# Shaping a minibinder against the toxin RelE

## The starting design and how it sits

The starting design is a 91-residue minibinder that lies against RelE, a bacterial addiction module toxin, using two helices and the loop between them.

Target sequence: MYEAIFYDDPETGREPVREYLKGLGDRISGYIYGILLHIESNGQLPGFPLASHVEGAIWELRFHKQGIYPRILYATVVGARLILLEGFTKTTRETPDKHKKAAKNRLAEFLKRSENQKSLAKESKRHGKSKKKK

Starting binder sequence: LRDIFPGFQSPQFNRELDEVYEDIMQNMIANFLDDDRDPTFEQVAETVVNYFFGSPLLAEGYLSLSEEGKQRLFQRFYDDLKAALAERRAQ

Structure prediction before any mutation:
């Protein structure tokens, strides 16, 4: 059993992934929430093609609904928890650097909180760089 | 796909079933083409289940299936995906 946690900005309290999903409208966001609930109850992290490794500890959930390709960048935290870091709609084949940077900065901030130090799970620690491809 | 769910012949279920078929197929086609990977049956099955549980009505239909019915559902997506990828890669 997993728990999805929405990253919250420590200064504003804003949750970027929740706001992203709200911006997609009720039909698309409701569907994505349904899938997230299933991931939580299933007790296994999803694999490709629903999930793919992006960079370092950052993974990406890949959805499609009504012609839209939502993406959620996440990392796995000890205690069977997924921290949801960045949401965006795919417009290019590669994940844009600005979204990867936002997710990495938020994960680093999350891990610096004293209650979360050393909380990055082994399944999120993919030590190989993103596989170099042709 | 309706032939897999004979006990669920409501207009709403059929509409959601048609929609989820397209959503699953588009997601898988895009991801397997972008990453230049070949699908496994297990990857397809997992994706199908995750998407069906995005809707309470579709989840109910899925849970009503025998194990044979579930395998038939997965096989349909797997065969269709392989055909779609082969066609796209030939172009």
């Amino acid at each position: 059993m997993y728990e999805a946690i929405f990253y919250d900005d420590p200064e504003t309290g804003r949750e970027p992934v929740r706001e992203y999903l709200k911006g997609l409208g009720d039909r698309i966001s409701g569907y994505i929430y349904g899938i997230l609930l299933h991931i939580e109850s299933n007790g296994q992290l999803p694999g490709f093609p629903l999930a793919s490794h992006v960079e370092g500890a950052i993974w990406e959930l890949r959805f499609h609904k009504q012609g839209i390709y939502p993406r959620i960048l996440y990392a796995t935290v000890v205690g069977a928890r997924l921290i949801l870091l960045e949401g965006f709609t795919k417009t290019t084949r590669e994940t844009p650097d600005k979204h990867k940077k936002a997710a990495k900065n938020r994960l680093a901030e999350f891990l610096k909180r004293s209650e979360n130090q050393k909380s990055l799970a082994k399944e999120s620690k993919r030590h190989g760089k993103s596989k170099k491809k042709k | 796909l309706r032939d897999i769910f004979p006990g669920f012949q409501s207009p709403q279920f059929n509409r959601e079933l048609d929609e989820v078929y397209e959503d699953i197929m588009q997601n898988m086609i895009a991801n397997f083409l972008d990453d230049d990977r070949d699908p496994t049956f297990e990857q397809v099955a997992e994706t199908v289940v995750n998407y069906f549980f995005g809707s309470p009505l579709l989840a109910e239909g899925y849970l009503s299936l025998s194990e044979e019915g579930k395998q038939r559902l997965f096989q349909r997506f797997y065969d269709d995906l392989k055909a779609a990828l082969a066609e796209r890669r030939a172009q």

All structures and outcomes described here are model predictions, and none comes from an experiment.

On the binder's first helix, D23, Q26 and N27 meet the target segment running from R62 to Q66, while N31, F32 and D35 gather around the target's F48 and P49. The binder's loop residue R37 also touches F48. The second binder helix runs past the target loop containing P46 and L50, then along the target helix bearing Y31, I35 and H38.

Each round makes one substitution in the current lead, the best design so far, and compares the two. The starting design is the first lead.

## Two contact sites and the N-terminus

We begin with G54D. This glycine in the binder's second helix only grazes the target's G30, Y31, G34 and I35. The substitution is predicted to be strongly deleterious, and it is dropped. The variant cannot be placed on the target with confidence, so there are no new contacts to read. A glycine facing other glycines lets two helices approach closely, and aspartate probably brings bulk and charge where there is room for neither.

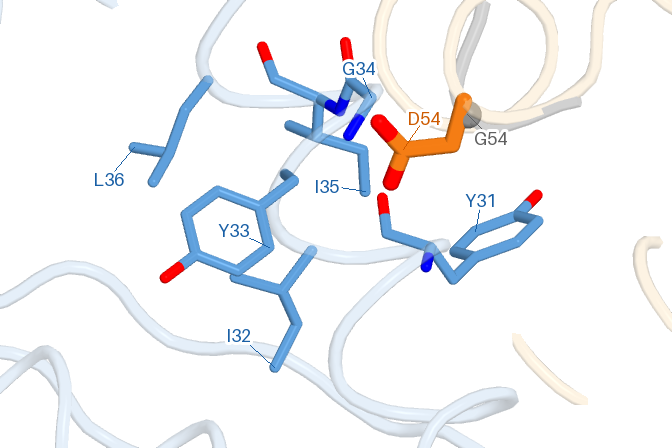
G54D near the target's Y31, G34 and I35, with the variant laid onto the earlier pose; close-ups show the old side chain in gray, the new one in orange and target residues in blue. Throughout, dashed lines are the polar contacts of just the one model drawn; a bond that most other predictions lack is treated as absent in the text.

N31D changes a residue in the binder's first helix that rests against the target's F48, P49 and R62 and hydrogen-bonds to the P49 backbone. Predicted affinity decreases sharply, so the lead keeps asparagine. Again no reliable binding arrangement emerges. Aspartate has nearly the same shape, which suggests that the trouble lies in its charge or in the loss of the amide as a hydrogen-bond donor.

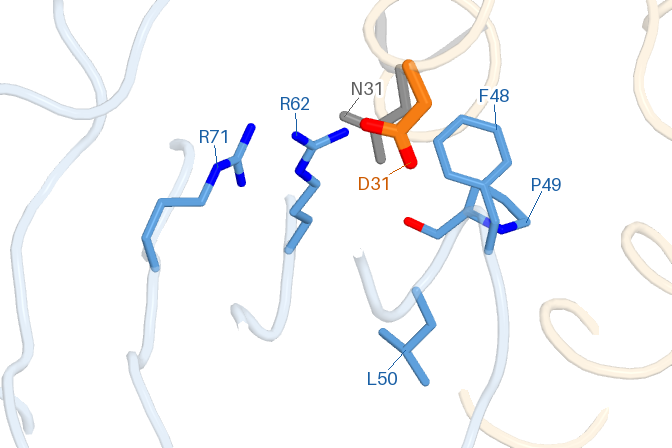
N31D near the target's F48, P49 and R62, with the variant laid onto the earlier pose.

R2Y alters the binder's N-terminal loop, where the arginine has no lasting contact with the target. It is predicted to be neutral and is not kept. Tyrosine finds no steady partner either, which probably explains the result. An added contact between binder D23 and target H64 brings no evident gain.

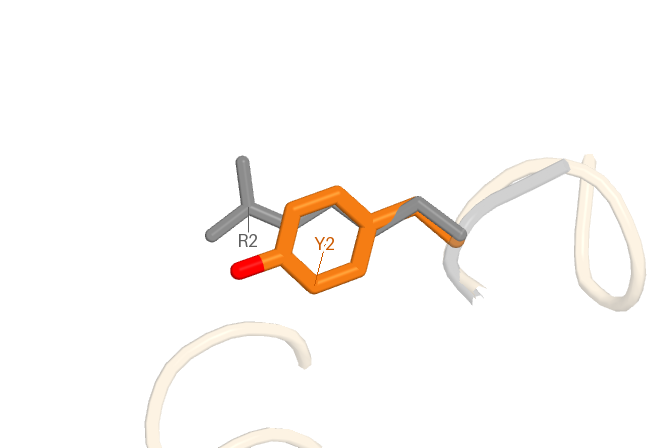
R2Y, with no target residue close enough to be drawn.

## Along the binder's second helix

Next comes F53L, at a binder phenylalanine that lies against the target's H38. Predicted affinity decreases, and the lead is unchanged. Leucine still reaches H38, so the mere presence of a contact does not explain the difference. A flat aromatic ring may suit the histidine ring better than a branched aliphatic group does.

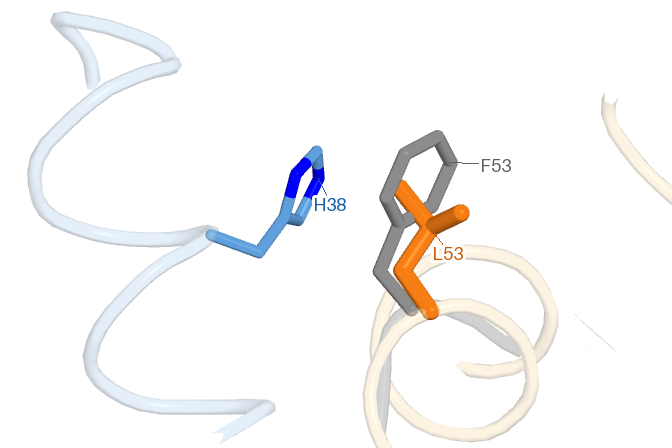
F53L beside the target's H38.

F53Y gives the same H38-facing phenylalanine a hydroxyl group. The prediction is neutral, and phenylalanine stays. Tyrosine keeps the H38 contact and makes no others, consistent with the ring doing the work and the hydroxyl adding little.

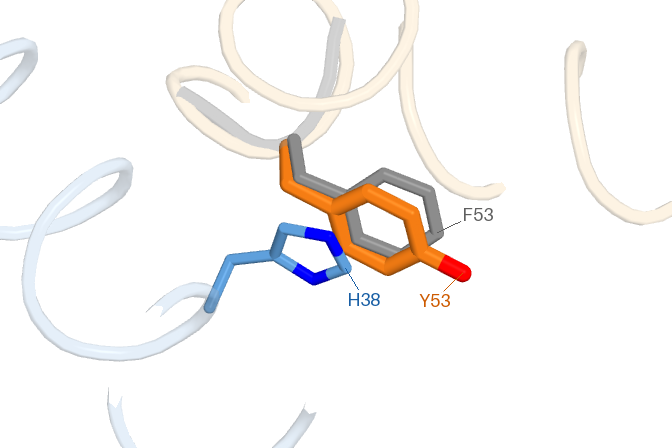
F53Y beside the target's H38.

With N50Y we move about one turn back along the binder helix, to an asparagine that touches only the target's L50. This substitution is predicted to be beneficial, and the variant becomes the current lead. The tyrosine contacts the target's I35, H38, I39, P46 and L50, and hydrogen-bonds to N42 and the Q44 backbone. It appears to fill a largely hydrophobic hollow between the target's helix and loop that asparagine leaves mostly empty, with polar partners in reach of its hydroxyl.

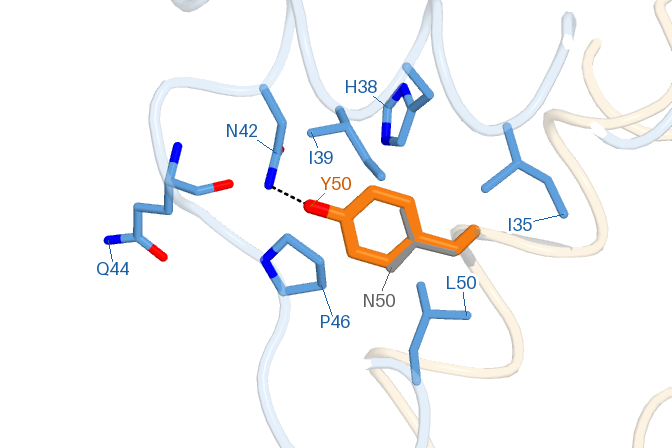
N50Y among the target's I35, H38, I39, N42, Q44, P46 and L50.

S55A, in the binder loop just past this helix, replaces a serine that merely brushes the target's Y31. Predicted affinity holds steady, and serine is retained. Alanine is just as marginal a neighbor to Y31, so the serine hydroxyl seems to contribute little.

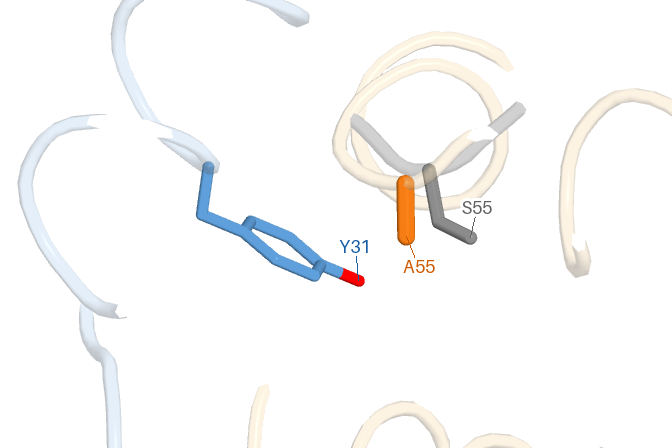
S55A near the target's Y31.

F53S returns to the binder phenylalanine against target H38, now with Y50 in place. It is predicted to be deleterious and is set aside. Serine still touches H38 but offers far less surface. Taken together, the leucine, tyrosine and serine variants suggest that this position prefers an aromatic ring.

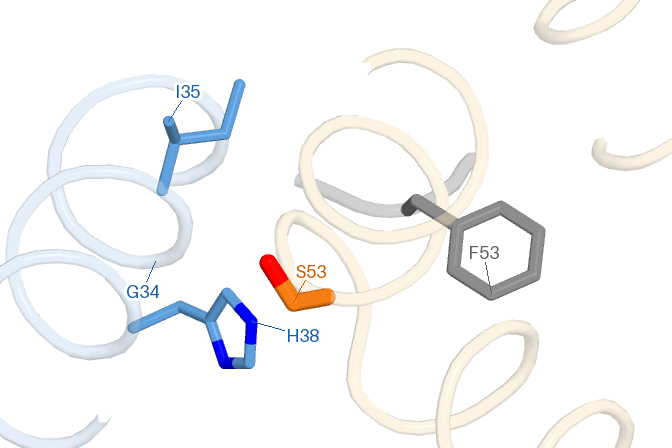
F53S near the target's G34, I35 and H38.

## Around the target's F48 and H64 loops

R37Y changes the binder's connecting loop, where arginine leans on the target's F48. Predicted affinity decreases, so arginine remains. The tyrosine touches F48 and also the target's K131, and binder N31 gains a hydrogen bond to target R62. These added contacts do not account for the loss. Arginine's flexibility or charge may suit this loop better than a ring.

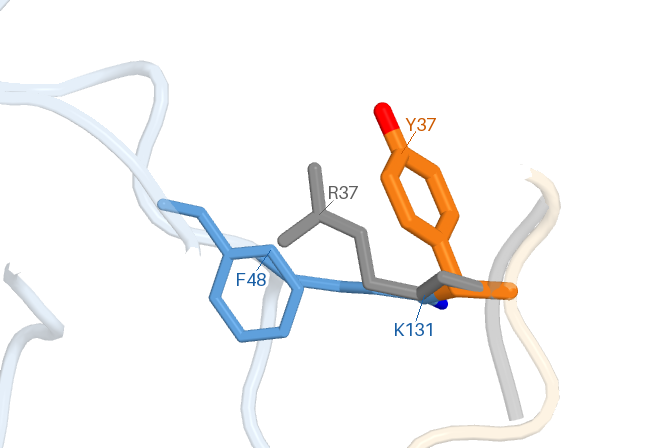
R37Y with the target's F48 and K131, the old binder laid onto the new pose.

N31Y puts a ring in place of the binder asparagine that meets the target's F48, P49 and R62. The model predicts a deleterious effect, and the lead stands. Tyrosine keeps F48 and R62 as neighbors and hydrogen-bonds to the target's R71, but it gives up both the contact with P49 and the bond to its backbone. A compact residue probably fits this spot better.

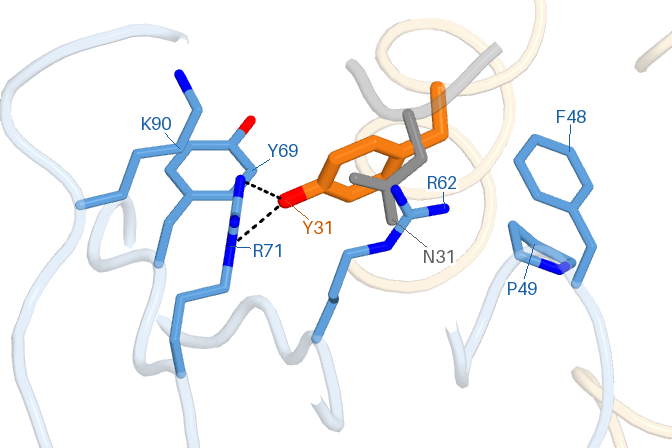
N31Y near the target's F48, P49, R62 and R71.

In D23L, the residue replaced is a first-helix aspartate of the binder that forms a salt bridge with the target's K65 and hydrogen-bonds to H64 and the Q66 backbone. Predicted affinity decreases steeply, and the substitution is discarded. The model no longer settles on a dependable complex. Leucine can supply neither the charge nor the side-chain hydrogen bonds, so the aspartate likely serves as a polar anchor.

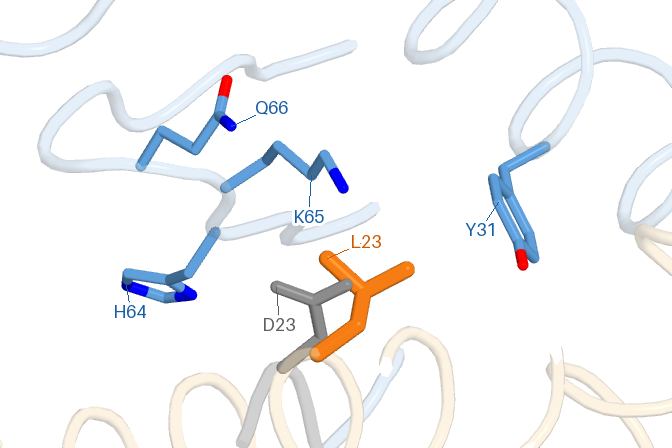
D23L near the target's Y31, H64, K65 and Q66.

E46D shortens a glutamate in the binder's second helix that touches the target's P46 and hydrogen-bonds to the G47 backbone. The outcome is predicted to be neutral, and glutamate stays. Aspartate makes no steady target contact at all. Since losing these interactions costs nothing evident, they probably contribute little, as is common for hydrogen bonds that compete with water.

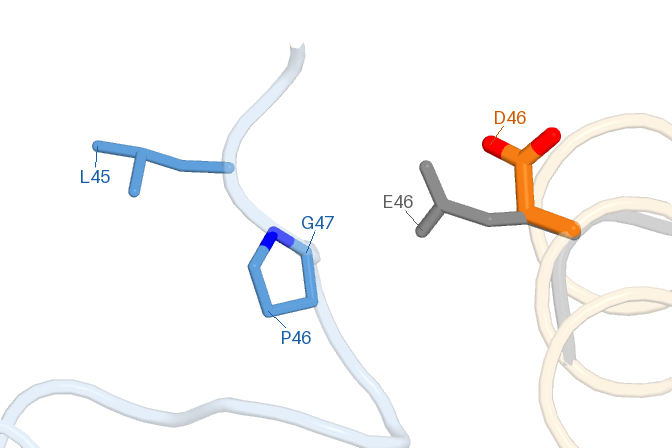
E46D near the target's L45, P46 and G47.

N31D is now tried in the lead carrying Y50, again replacing the binder asparagine beside the target's F48, P49 and R62. It is predicted to be deleterious, though less severely than before, and is not adopted. This time the contacts can be read: aspartate keeps all three neighbors and forms a salt bridge with R62, but lacks the hydrogen bond to the P49 backbone. Binder D23 also gains a contact with target H64 while losing its bond to the Q66 backbone. The salt bridge may not repay the cost of placing a charge beside a phenylalanine and a proline.

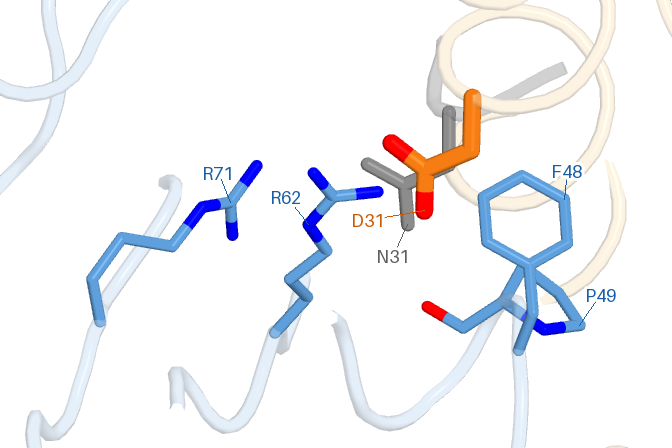
N31D among the target's F48, P49, R62 and R71.

## Across the two binder helices and their loop

E19D shortens a glutamate in the binder's first helix that, in the current lead, forms a salt bridge with the target's R27. Predicted affinity is essentially unchanged, so the lead is too. Aspartate makes the same salt bridge, presumably because the long, flexible arginine can meet either acid.

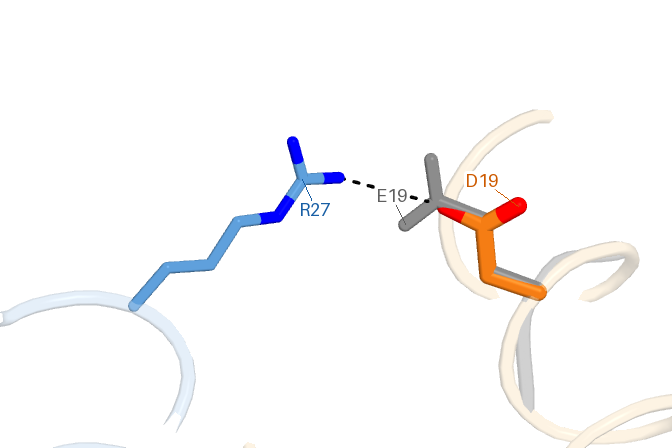
E19D beside the target's R27.

R37W revisits the binder loop arginine that rests on target F48. Here the prediction is deleterious, and arginine is kept. Tryptophan maintains the F48 contact, while binder N31 trades its hydrogen bond to the target's P49 backbone for one to R62. The contacts give no clear cause, but with both tyrosine and tryptophan, pairing an aromatic ring with F48 from this position appears to be a poor exchange for arginine.

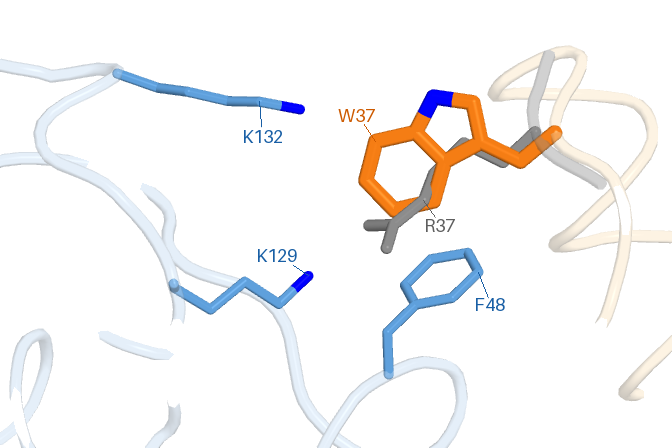
R37W near the target's F48, K129 and K132.

G54K introduces a long, positive side chain where the binder's glycine skims the target's G30, Y31, G34 and I35. Predicted affinity decreases greatly, and glycine remains. The lysine lies against target Y31, which binder D23 now touches as well. However, D23 loses its hydrogen bonds to the target's H64 and Q66, and binder Y50 loses contact with I35. Since both an acid and a base do so poorly here, crowding is the likely shared cause, with lysine apparently nudging the binder out of position.

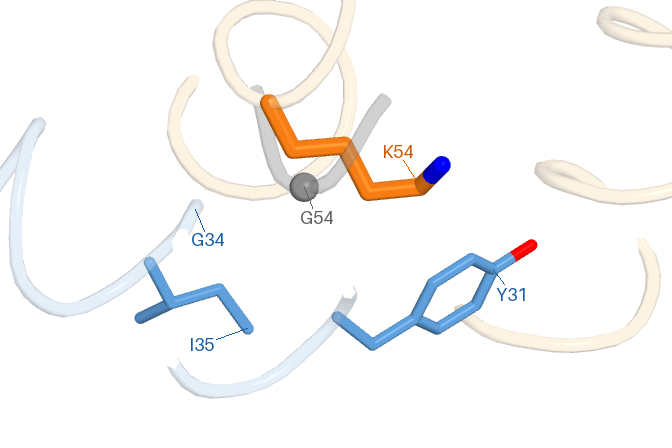
G54K against the target's Y31, G34 and I35.

N27F replaces an asparagine in the binder's first helix that, in the current lead, makes only glancing contact with the target's R62, F63 and H64. Predicted affinity increases, and this variant takes over as the lead. The phenylalanine nestles against all three and extends to the target's P49 and L50, probably filling space between the target's strand and loop. Its neighbors adjust: binder D23 now bonds to H64 through its backbone, and binder N31 hydrogen-bonds to R62 while giving up F48 and the P49 backbone bond. That backbone bond therefore seems dispensable in this setting.

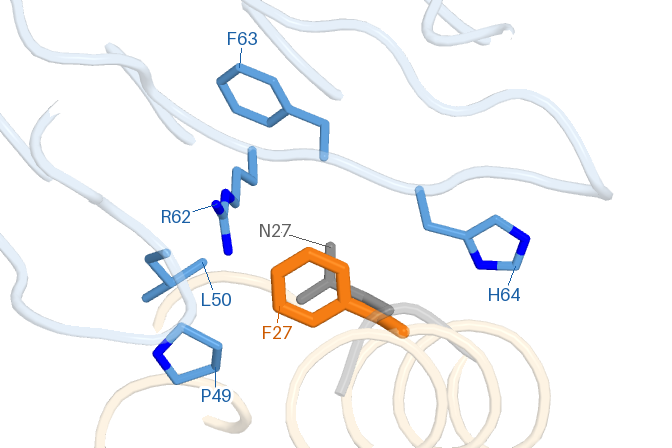
N27F among the target's P49, L50, R62, F63 and H64.

## The resulting interface

The best design overall carries N50Y and N27F. Its predicted affinity is far higher than that of the starting design, and its interface is modelled with confidence.

Final binder sequence: LRDIFPGFQSPQFNRELDEVYEDIMQFMIANFLDDDRDPTFEQVAETVVYYFFGSPLLAEGYLSLSEEGKQRLFQRFYDDLKAALAERRAQ

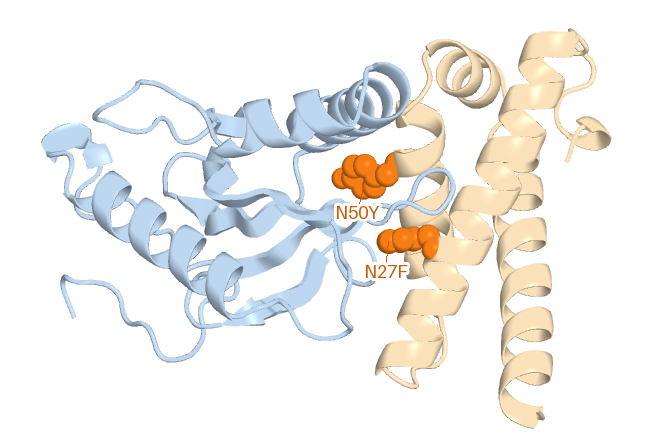
The whole final complex, with the target in pale blue, the binder in pale orange and the side chains that differ from the start as orange spheres.

## What RelE wants from a binder

The predictions favor large aromatic side chains at two sites flanking the target's L50. Tyrosine at binder position 50 fills the space by the target's I35, H38, I39 and P46 and hydrogen-bonds to N42. Phenylalanine at binder position 27 spans the target's P49 and L50 and the R62 to H64 segment. A third ring, phenylalanine or tyrosine at binder position 53, is favored against target H38.

Around these rings, the predictions favor keeping aspartate at binder position 23 to pair with target K65, a compact neutral asparagine at 31 beside target P49, and arginine at 37 against target F48. Binder position 54 is best left as glycine where the helices come close. The modest changes tried at binder positions 2, 19, 46 and 55 make little predicted difference.

The changes to avoid, by the same predictions, are a bulky or charged residue at binder position 54, leucine at 23, an acid or a large ring at 31, tyrosine or tryptophan at 37, and loss of the ring at 53. Aromatic bulk appears to help where the target has space waiting for it, and an extra contact or salt bridge alone does not ensure higher predicted affinity.